A binder for the DUF4325 domain-containing protein from Bacteroides stercoris faces a chemically mixed site. Loops offer hydroxyl groups, backbone atoms and scattered hydrophobic side chains, while the helices beside them carry both positive and negative charges. Polar groups that give up their water on binding need new partners, and charges need compatible neighbors.

Target sequence: MNKINNIIDLEDYRSQIGSVKSKVFTGRDRGEDVRNKSQLNDLFEHFDKVKLIIPKDIYSITPSFLEELFRNVVQKYGRSIIEQKLELETNGYDLQGPLDEAVERILQNKTGLDK

Starting sequence of the 69-residue minibinder: SNPNPSESELRDVAISRAAGPMLAVKAILLKQGKKELARRVLERMLEEFAKQFDDPDATRSVRRAVLGD

The two are predicted to dock like this:
């Protein structure tokens, strides 16, 4: 799939069984899957800004998910890539704490406890 | 599309559906003004959640959603 805009809408990447859509994003495996399917690394290379949209009914996004989602761009460019390029449309979800923890884990090379 | 959800997708759905009752309990008890009872019941439910999934990041995230911690 060729991505032609600078938007990653998490609505498009929910875990789903039949008609049941998850309201969480947890774990490094999910972070890796969303990173690949959204082409996140390529978006950060090609756009000045990349917008992440959180659907309004999400109630859990974990540091381990964000850690793997952003691992490659943060390892390559440092924390500044998040500060300079990431735009958040959170719909009231307080992402900053989990995001800060995820970035810290990437930069310290700590292994999360995600299963 | 993938008709065969991955193990991690199944886990996300399971986590999501386990938290639903906690959010319902929170809403009911807080509407009745029973904050201390809500905290005690939700902390108990979170203990069982933690045993079931053994995922500290998920447990802490769900705890924040249901208790505000």

Every structure and binding outcome described here is a computational prediction, not a measurement. Each design is compared with the parent, the best sequence up to that point.

Design 1 is R11Q. Arg11, in the binder's first helix, has no steady contact with the target. In the model, does the mutation tighten or loosen the complex?

Result: Neither; the modelled complex is about as tight, and the parent stays. Gln11 finds no lasting partner either, which probably explains why the charge can go.

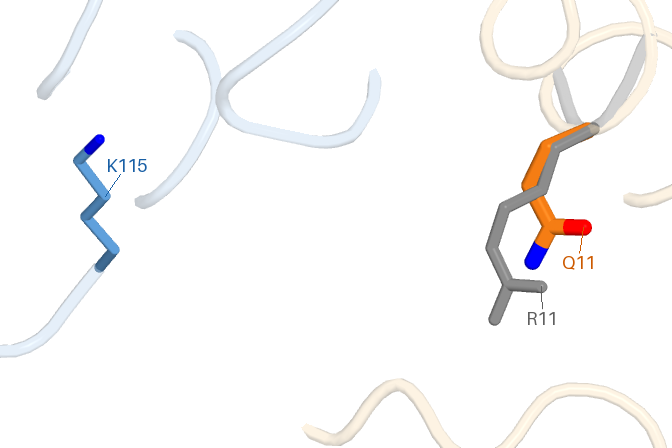
R11Q near target Lys115, with the old side chain gray, the new one orange and target residues blue. Dashes in these pictures mark polar contacts in a single prediction; the description keeps to bonds found in a majority of the models.

Design 2 is E9K. Binder Glu9, also in the first helix, rests against target Ser15 and Arg30, close to the like charge of Asp33. Is there any predicted binding penalty?

Result: Yes, a penalty is predicted, so Glu9 stays. Lys9 keeps the packing but lies near target Lys37. Reversing the charge seems to trade one repulsion for another, while also putting a positive group beside target Arg30.

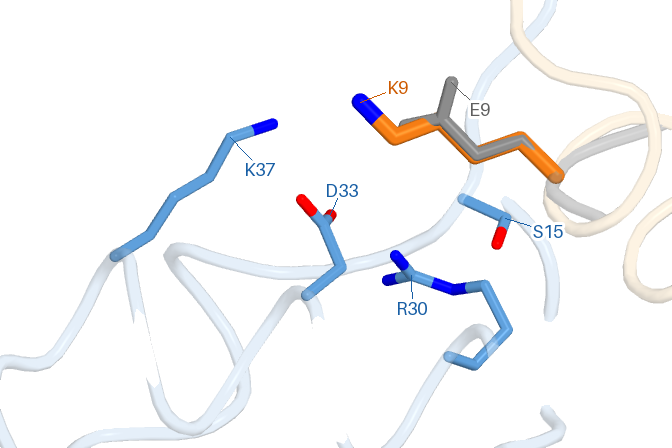
E9K with target Ser15, Arg30, Asp33 and Lys37.

Design 3 is D55G/R64L. The binder's loop residue Asp55 has no steady target contact, while Arg64, in its third helix, hydrogen bonds to the backbone of target Asp94. Is this variant expected to bind more tightly or more loosely than the parent?

Result: Far more loosely, by prediction, and it is dropped. The model cannot place it reliably on the target. Leucine's side chain cannot hydrogen bond, and glycine may make the loop too flexible, but their effects cannot be separated.

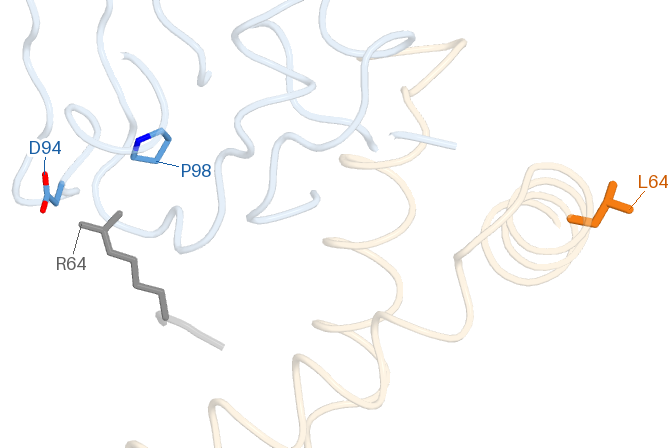
R64L with target Asp94 and Pro98, the variant laid onto the parent's pose.

Design 4 is S16A/F53M. Ser16, in the binder's first helix, nestles against target Ser22 and Val24, hydrogen bonds to the backbone of Lys23, and bonds through its own backbone to Tyr59. Binder Phe53, in the second helix, has no steady target contact. Would the variant be predicted to bind better or worse?

Result: Far worse in the prediction, with no dependable docking arrangement, so the parent stands. Alanine lacks serine's hydroxyl, and replacing phenylalanine could disturb the binder's own packing. Either might be responsible.

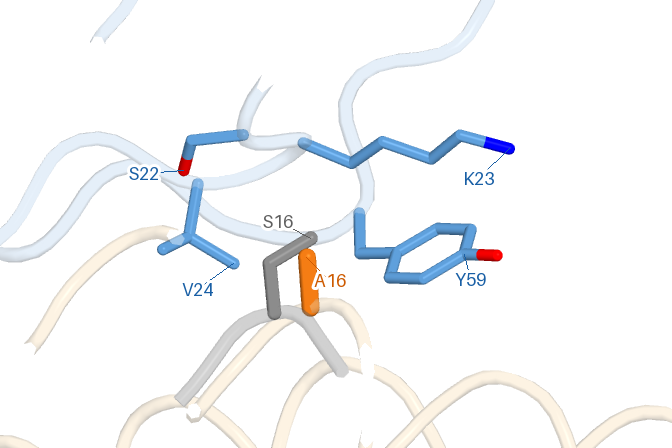
S16A with target Ser22, Lys23, Val24 and Tyr59.

Design 5 is E9Y/D12S. Binder Glu9 lies against target Ser15 and Arg30. A helical turn away, binder Asp12 forms a salt bridge with target Arg30, hydrogen bonds to Ser15, Ser22 and Thr26, and touches Val24. Does the pair tighten or loosen the modelled complex?

Result: It greatly loosens the modelled complex and is discarded. Tyr9 adds packing and a hydrogen bond to target Gln16. Ser12 bonds to target Ser22 and the Val24 backbone but gives up the salt bridge, and binder Ile15 loses touch with target Thr26. Removing both acids beside target Arg30 plausibly outweighs the new contacts.

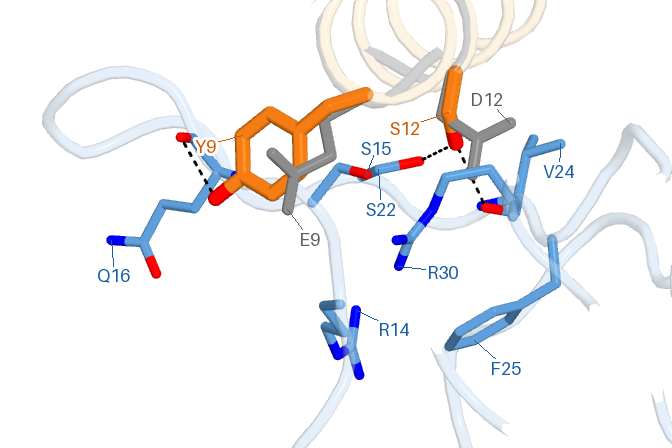
E9Y/D12S with target Ser15, Gln16, Ser22, Val24 and Arg30.

Design 6 is D12S alone, replacing the binder aspartate that links target Ser15, Thr26 and Arg30. Does the model show any binding penalty?

Result: Yes, it predicts a penalty, and Asp12 stays. Ser12 again bonds to target Ser22 and Val24 without reaching Arg30. New contacts from binder Asp55 and Ala58 to target Thr26 apparently do not compensate. The loss is smaller than in design 5, suggesting that E9Y adds a cost there.

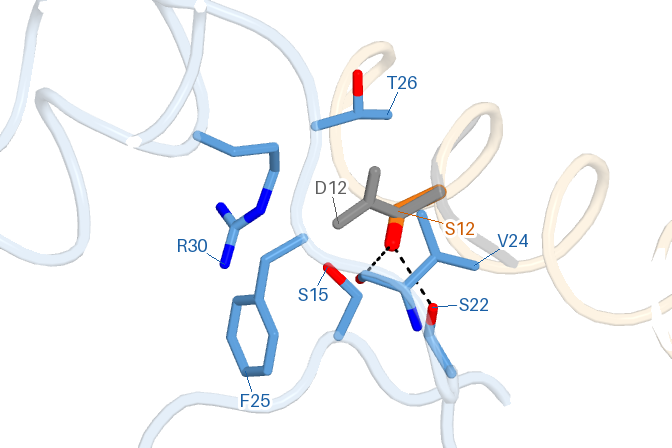
D12S with target Ser15, Ser22, Val24, Thr26 and Arg30.

Design 7 is R17P. Arg17, within the binder's first helix, leans on target Val20. Is the predicted grip tighter or looser than the parent's?

Result: The predicted grip is much looser, with no reliable placement, and the mutation is dropped. Proline lacks the backbone NH that a helix uses for hydrogen bonding, so it probably distorts the segment carrying binder Asp12 and Ser16.

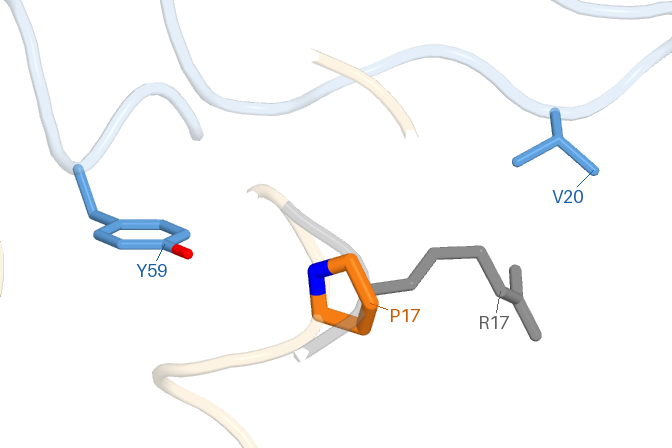
R17P with target Val20 and Tyr59.

Design 8 is D12Q, which puts a longer, neutral side chain in place of the binder aspartate paired with target Arg30. Would it bind better or worse in the model?

Result: Worse than the parent in the model, so it is set aside. Gln12 still touches target Ser15 and Arg30 and bonds to Ser22 and the Thr26 backbone. The salt bridge and the hydrogen bond to Ser15 are gone, however. Together with D12S, this suggests that the negative charge matters.

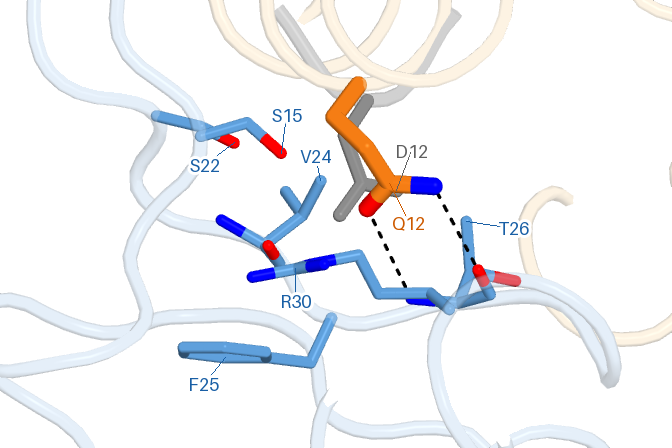
D12Q with target Ser15, Ser22, Thr26 and Arg30.

Design 9 is S8A/D12E. Ser8, in the binder's first helix, touches target Arg30, the salt-bridge partner of binder Asp12. Do these mutations tighten or loosen the computed complex?

Result: They tighten the computed complex, and this design becomes the parent. Ala8 packs against target Asp29 as well as Arg30. Glu12 keeps the salt bridge and the bonds to target Ser15, Ser22 and the Thr26 backbone, and now reaches Phe25. Binder Asp55 and Ala58 meet target Thr26, as they also do in weaker designs, while binder Ile15 loses that contact. Extra reach with the charge intact may help, as may alanine's preference for helices, but neither mutation is tested alone.

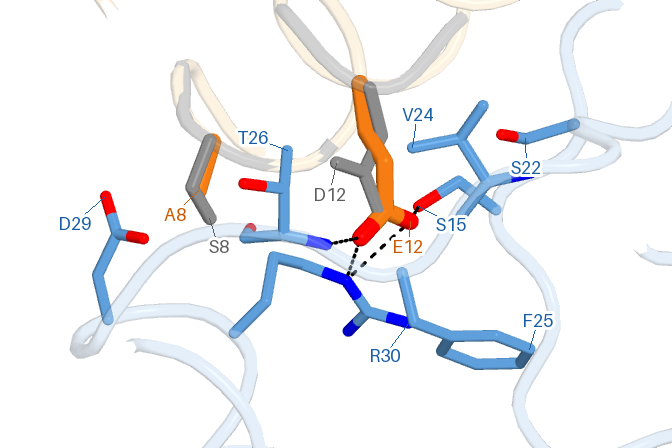
S8A/D12E with target Ser15, Phe25, Thr26, Asp29 and Arg30.

Design 10 is S16G. Binder Ser16 fits against target Ser22 and Val24 and bonds to the Lys23 backbone and Tyr59. Is any loss of binding predicted?

Result: Yes, a loss is predicted, and Ser16 stays. Gly16 retains only the backbone bond to target Tyr59. The missing packing and hydroxyl likely account for this, and glycine may also weaken the helix.

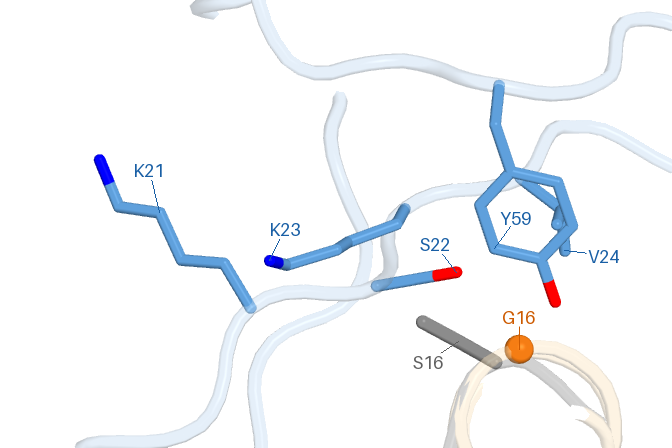
S16G with target Ser22, Lys23, Val24 and Tyr59.

Design 11 is P21R. Pro21, in the binder's first helix, makes no lasting target contact. Is the variant expected to hold the target more tightly or more loosely?

Result: More tightly, by prediction, making it the new parent. Arg21 has no steady target contact either, and binder Ser16 loses its backbone bond to target Tyr59, so contacts do not explain the gain. Removing proline may let the helix form more regularly.

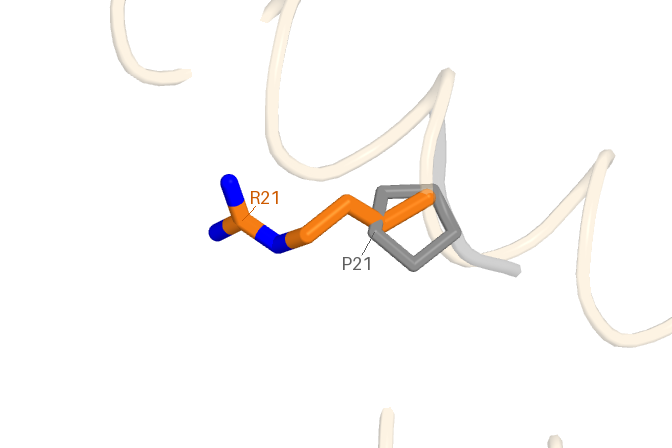
P21R, with no target residue close enough to be drawn.

Design 12 is D55Y. In the present parent, the binder's loop residue Asp55 hydrogen bonds to target Thr26. Would predicted binding be better or worse?

Result: Predicted binding is worse, so Asp55 stays. Tyr55 lies against target Thr26 and Lys115 without the hydrogen bond. Salt bridges appear from binder Arg11 to target Asp29 and binder Arg64 to target Asp94, yet do not rescue it. A small hydrogen-bond acceptor may suit this spot better than a bulky ring.

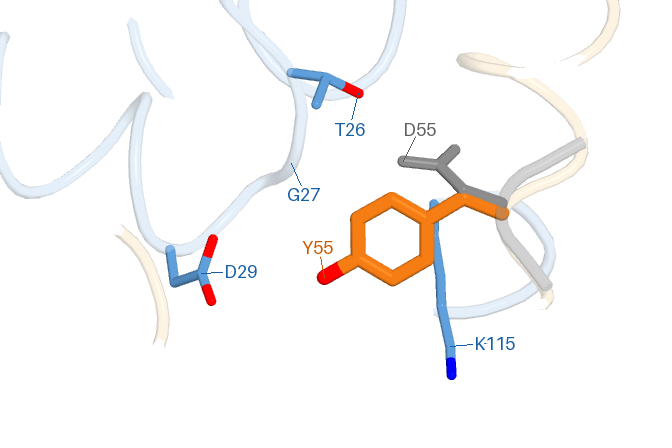
D55Y with target Thr26, Gly27, Asp29 and Lys115.

Design 13 is R60K. Arg60, in the binder's third helix, forms a salt bridge with target Glu101 but sits near the like charge of Arg105. Does lysine tighten or loosen the modelled complex?

Result: Neither; the model rates it about the same, and the parent stays. Lys60 only grazes target Glu101. The salt bridge may be worth little when it comes with a nearby repulsion.

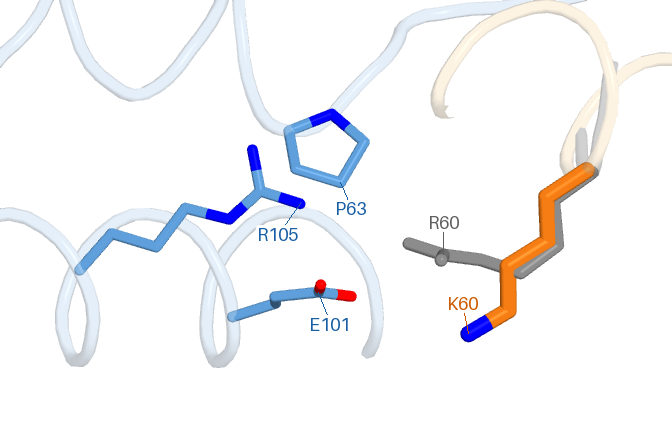
R60K with target Pro63, Glu101 and Arg105.

Design 14 is S16Y. Binder Ser16 still sits against target Ser22 and Val24, bonded to the Lys23 backbone. Is there a computed binding penalty?

Result: Yes, a large computed penalty, and the design is dropped. No trustworthy arrangement of the complex emerges. Tyrosine is probably too big to fit against this loop. Since glycine also does poorly, the position seems to need a side chain, but a small one.

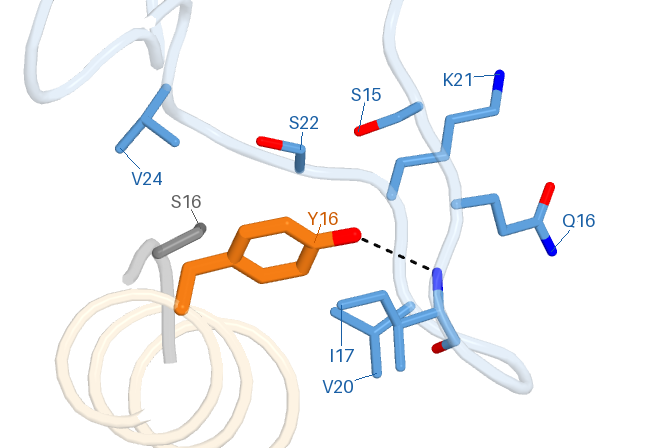
S16Y with target Val20, Lys21, Ser22 and Val24.

Design 15 is L10F/R60F. Leu10, in the binder's first helix, touches target Ile17, while binder Arg60 pairs with target Glu101. Is binding predicted to be tighter or looser?

Result: Neither; predicted binding is similar, and the parent is kept. Phe10 preserves the contact with target Ile17, and Phe60 has no steady partner. The salt bridge again looks dispensable, although the mutations could offset each other.

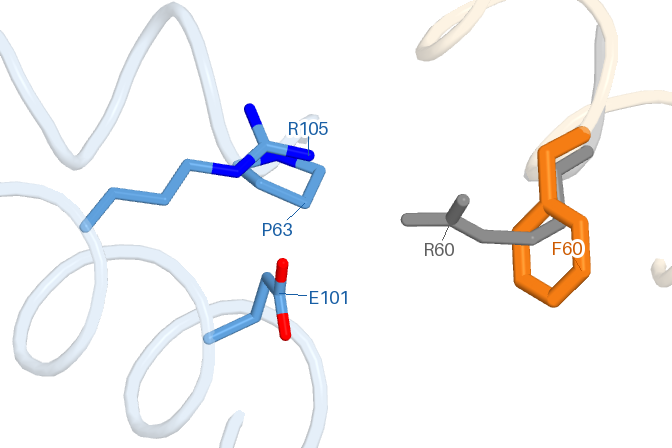
R60F with target Pro63, Glu101 and Arg105.

Design 16 is S1N. Ser1, at the binder's N-terminus, just brushes target Gly18. Would the model favor this variant more or less than the parent?

Result: Neither; modelled binding is about equal, and Ser1 stays. Asn1 makes no lasting contact, suggesting that the terminal residue contributes little.

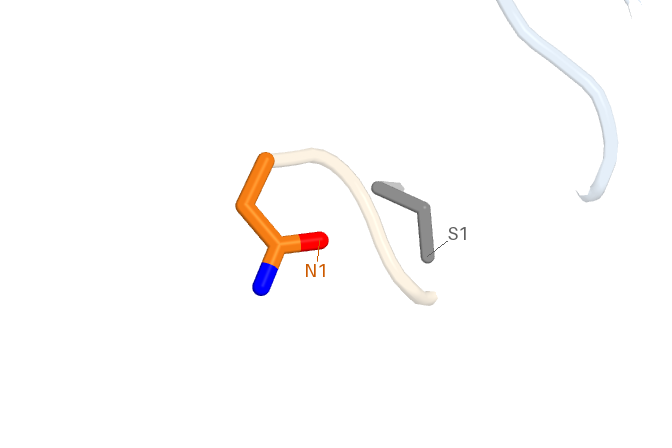
S1N, with the old binder laid onto the new pose and no target residue close enough to be drawn.

Design 17 is L10K/A58G. Binder Leu10 meets target Ile17, and Ala58, in the binder's third helix, rests on target Thr26. Does the pair tighten or loosen the predicted complex?

Result: Neither; the predicted complex is about as tight, so the parent remains. Lys10 still packs against target Ile17, presumably through its hydrocarbon stem. Gly58 barely reaches target Thr26 and Thr62, while binder Glu9 gains a salt bridge with target Lys37. Small gains and losses may cancel.

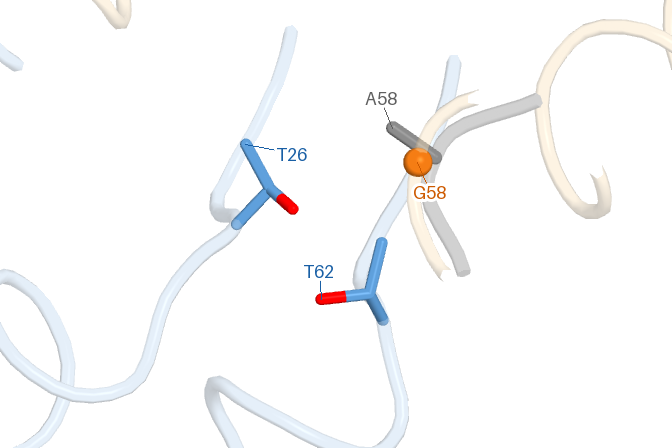
A58G with target Thr26 and Thr62.

The best overall is design 11, carrying S8A/D12E/P21R. It is predicted to bind far better than the starting design, with a confidently modelled interface.

Final sequence: SNPNPSEAELREVAISRAAGRMLAVKAILLKQGKKELARRVLERMLEEFAKQFDDPDATRSVRRAVLGD

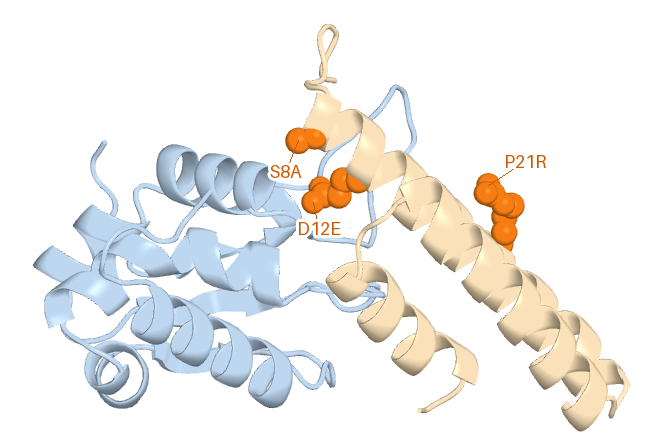
The final complex, with the target pale blue, the binder pale orange and the side chains that differ from the start as orange spheres.

The predictions favor a binder whose first helix lies closely along the target's loop. Position 12 wants an acid that pairs with target Arg30 and bonds to Ser15 and the Thr26 backbone, with the best design using glutamate alongside Ala8. Position 16 favors a small side chain such as serine, able to bond to the target's Lys23 backbone. Glutamate is preferred over lysine at position 9, and aspartate over tyrosine at 55.

Other contacts recur in the models but are not probed by mutation. Binder Val13 and Ile15 cover target Ile17 and Val24, respectively, and binder Ala19 and Leu23 meet target Tyr59. In the binder's third helix, Asp57 pairs with target Arg105 and Ser61 bonds to target Ser60. Binder positions 1, 10, 11, 58 and 60 appear tolerant of the substitutions tried.

The predictions argue against neutralizing position 12, placing a positive charge at 9, putting glycine or a bulky ring at 16, and having proline at 17 or 21 in the helix that carries most of the interface.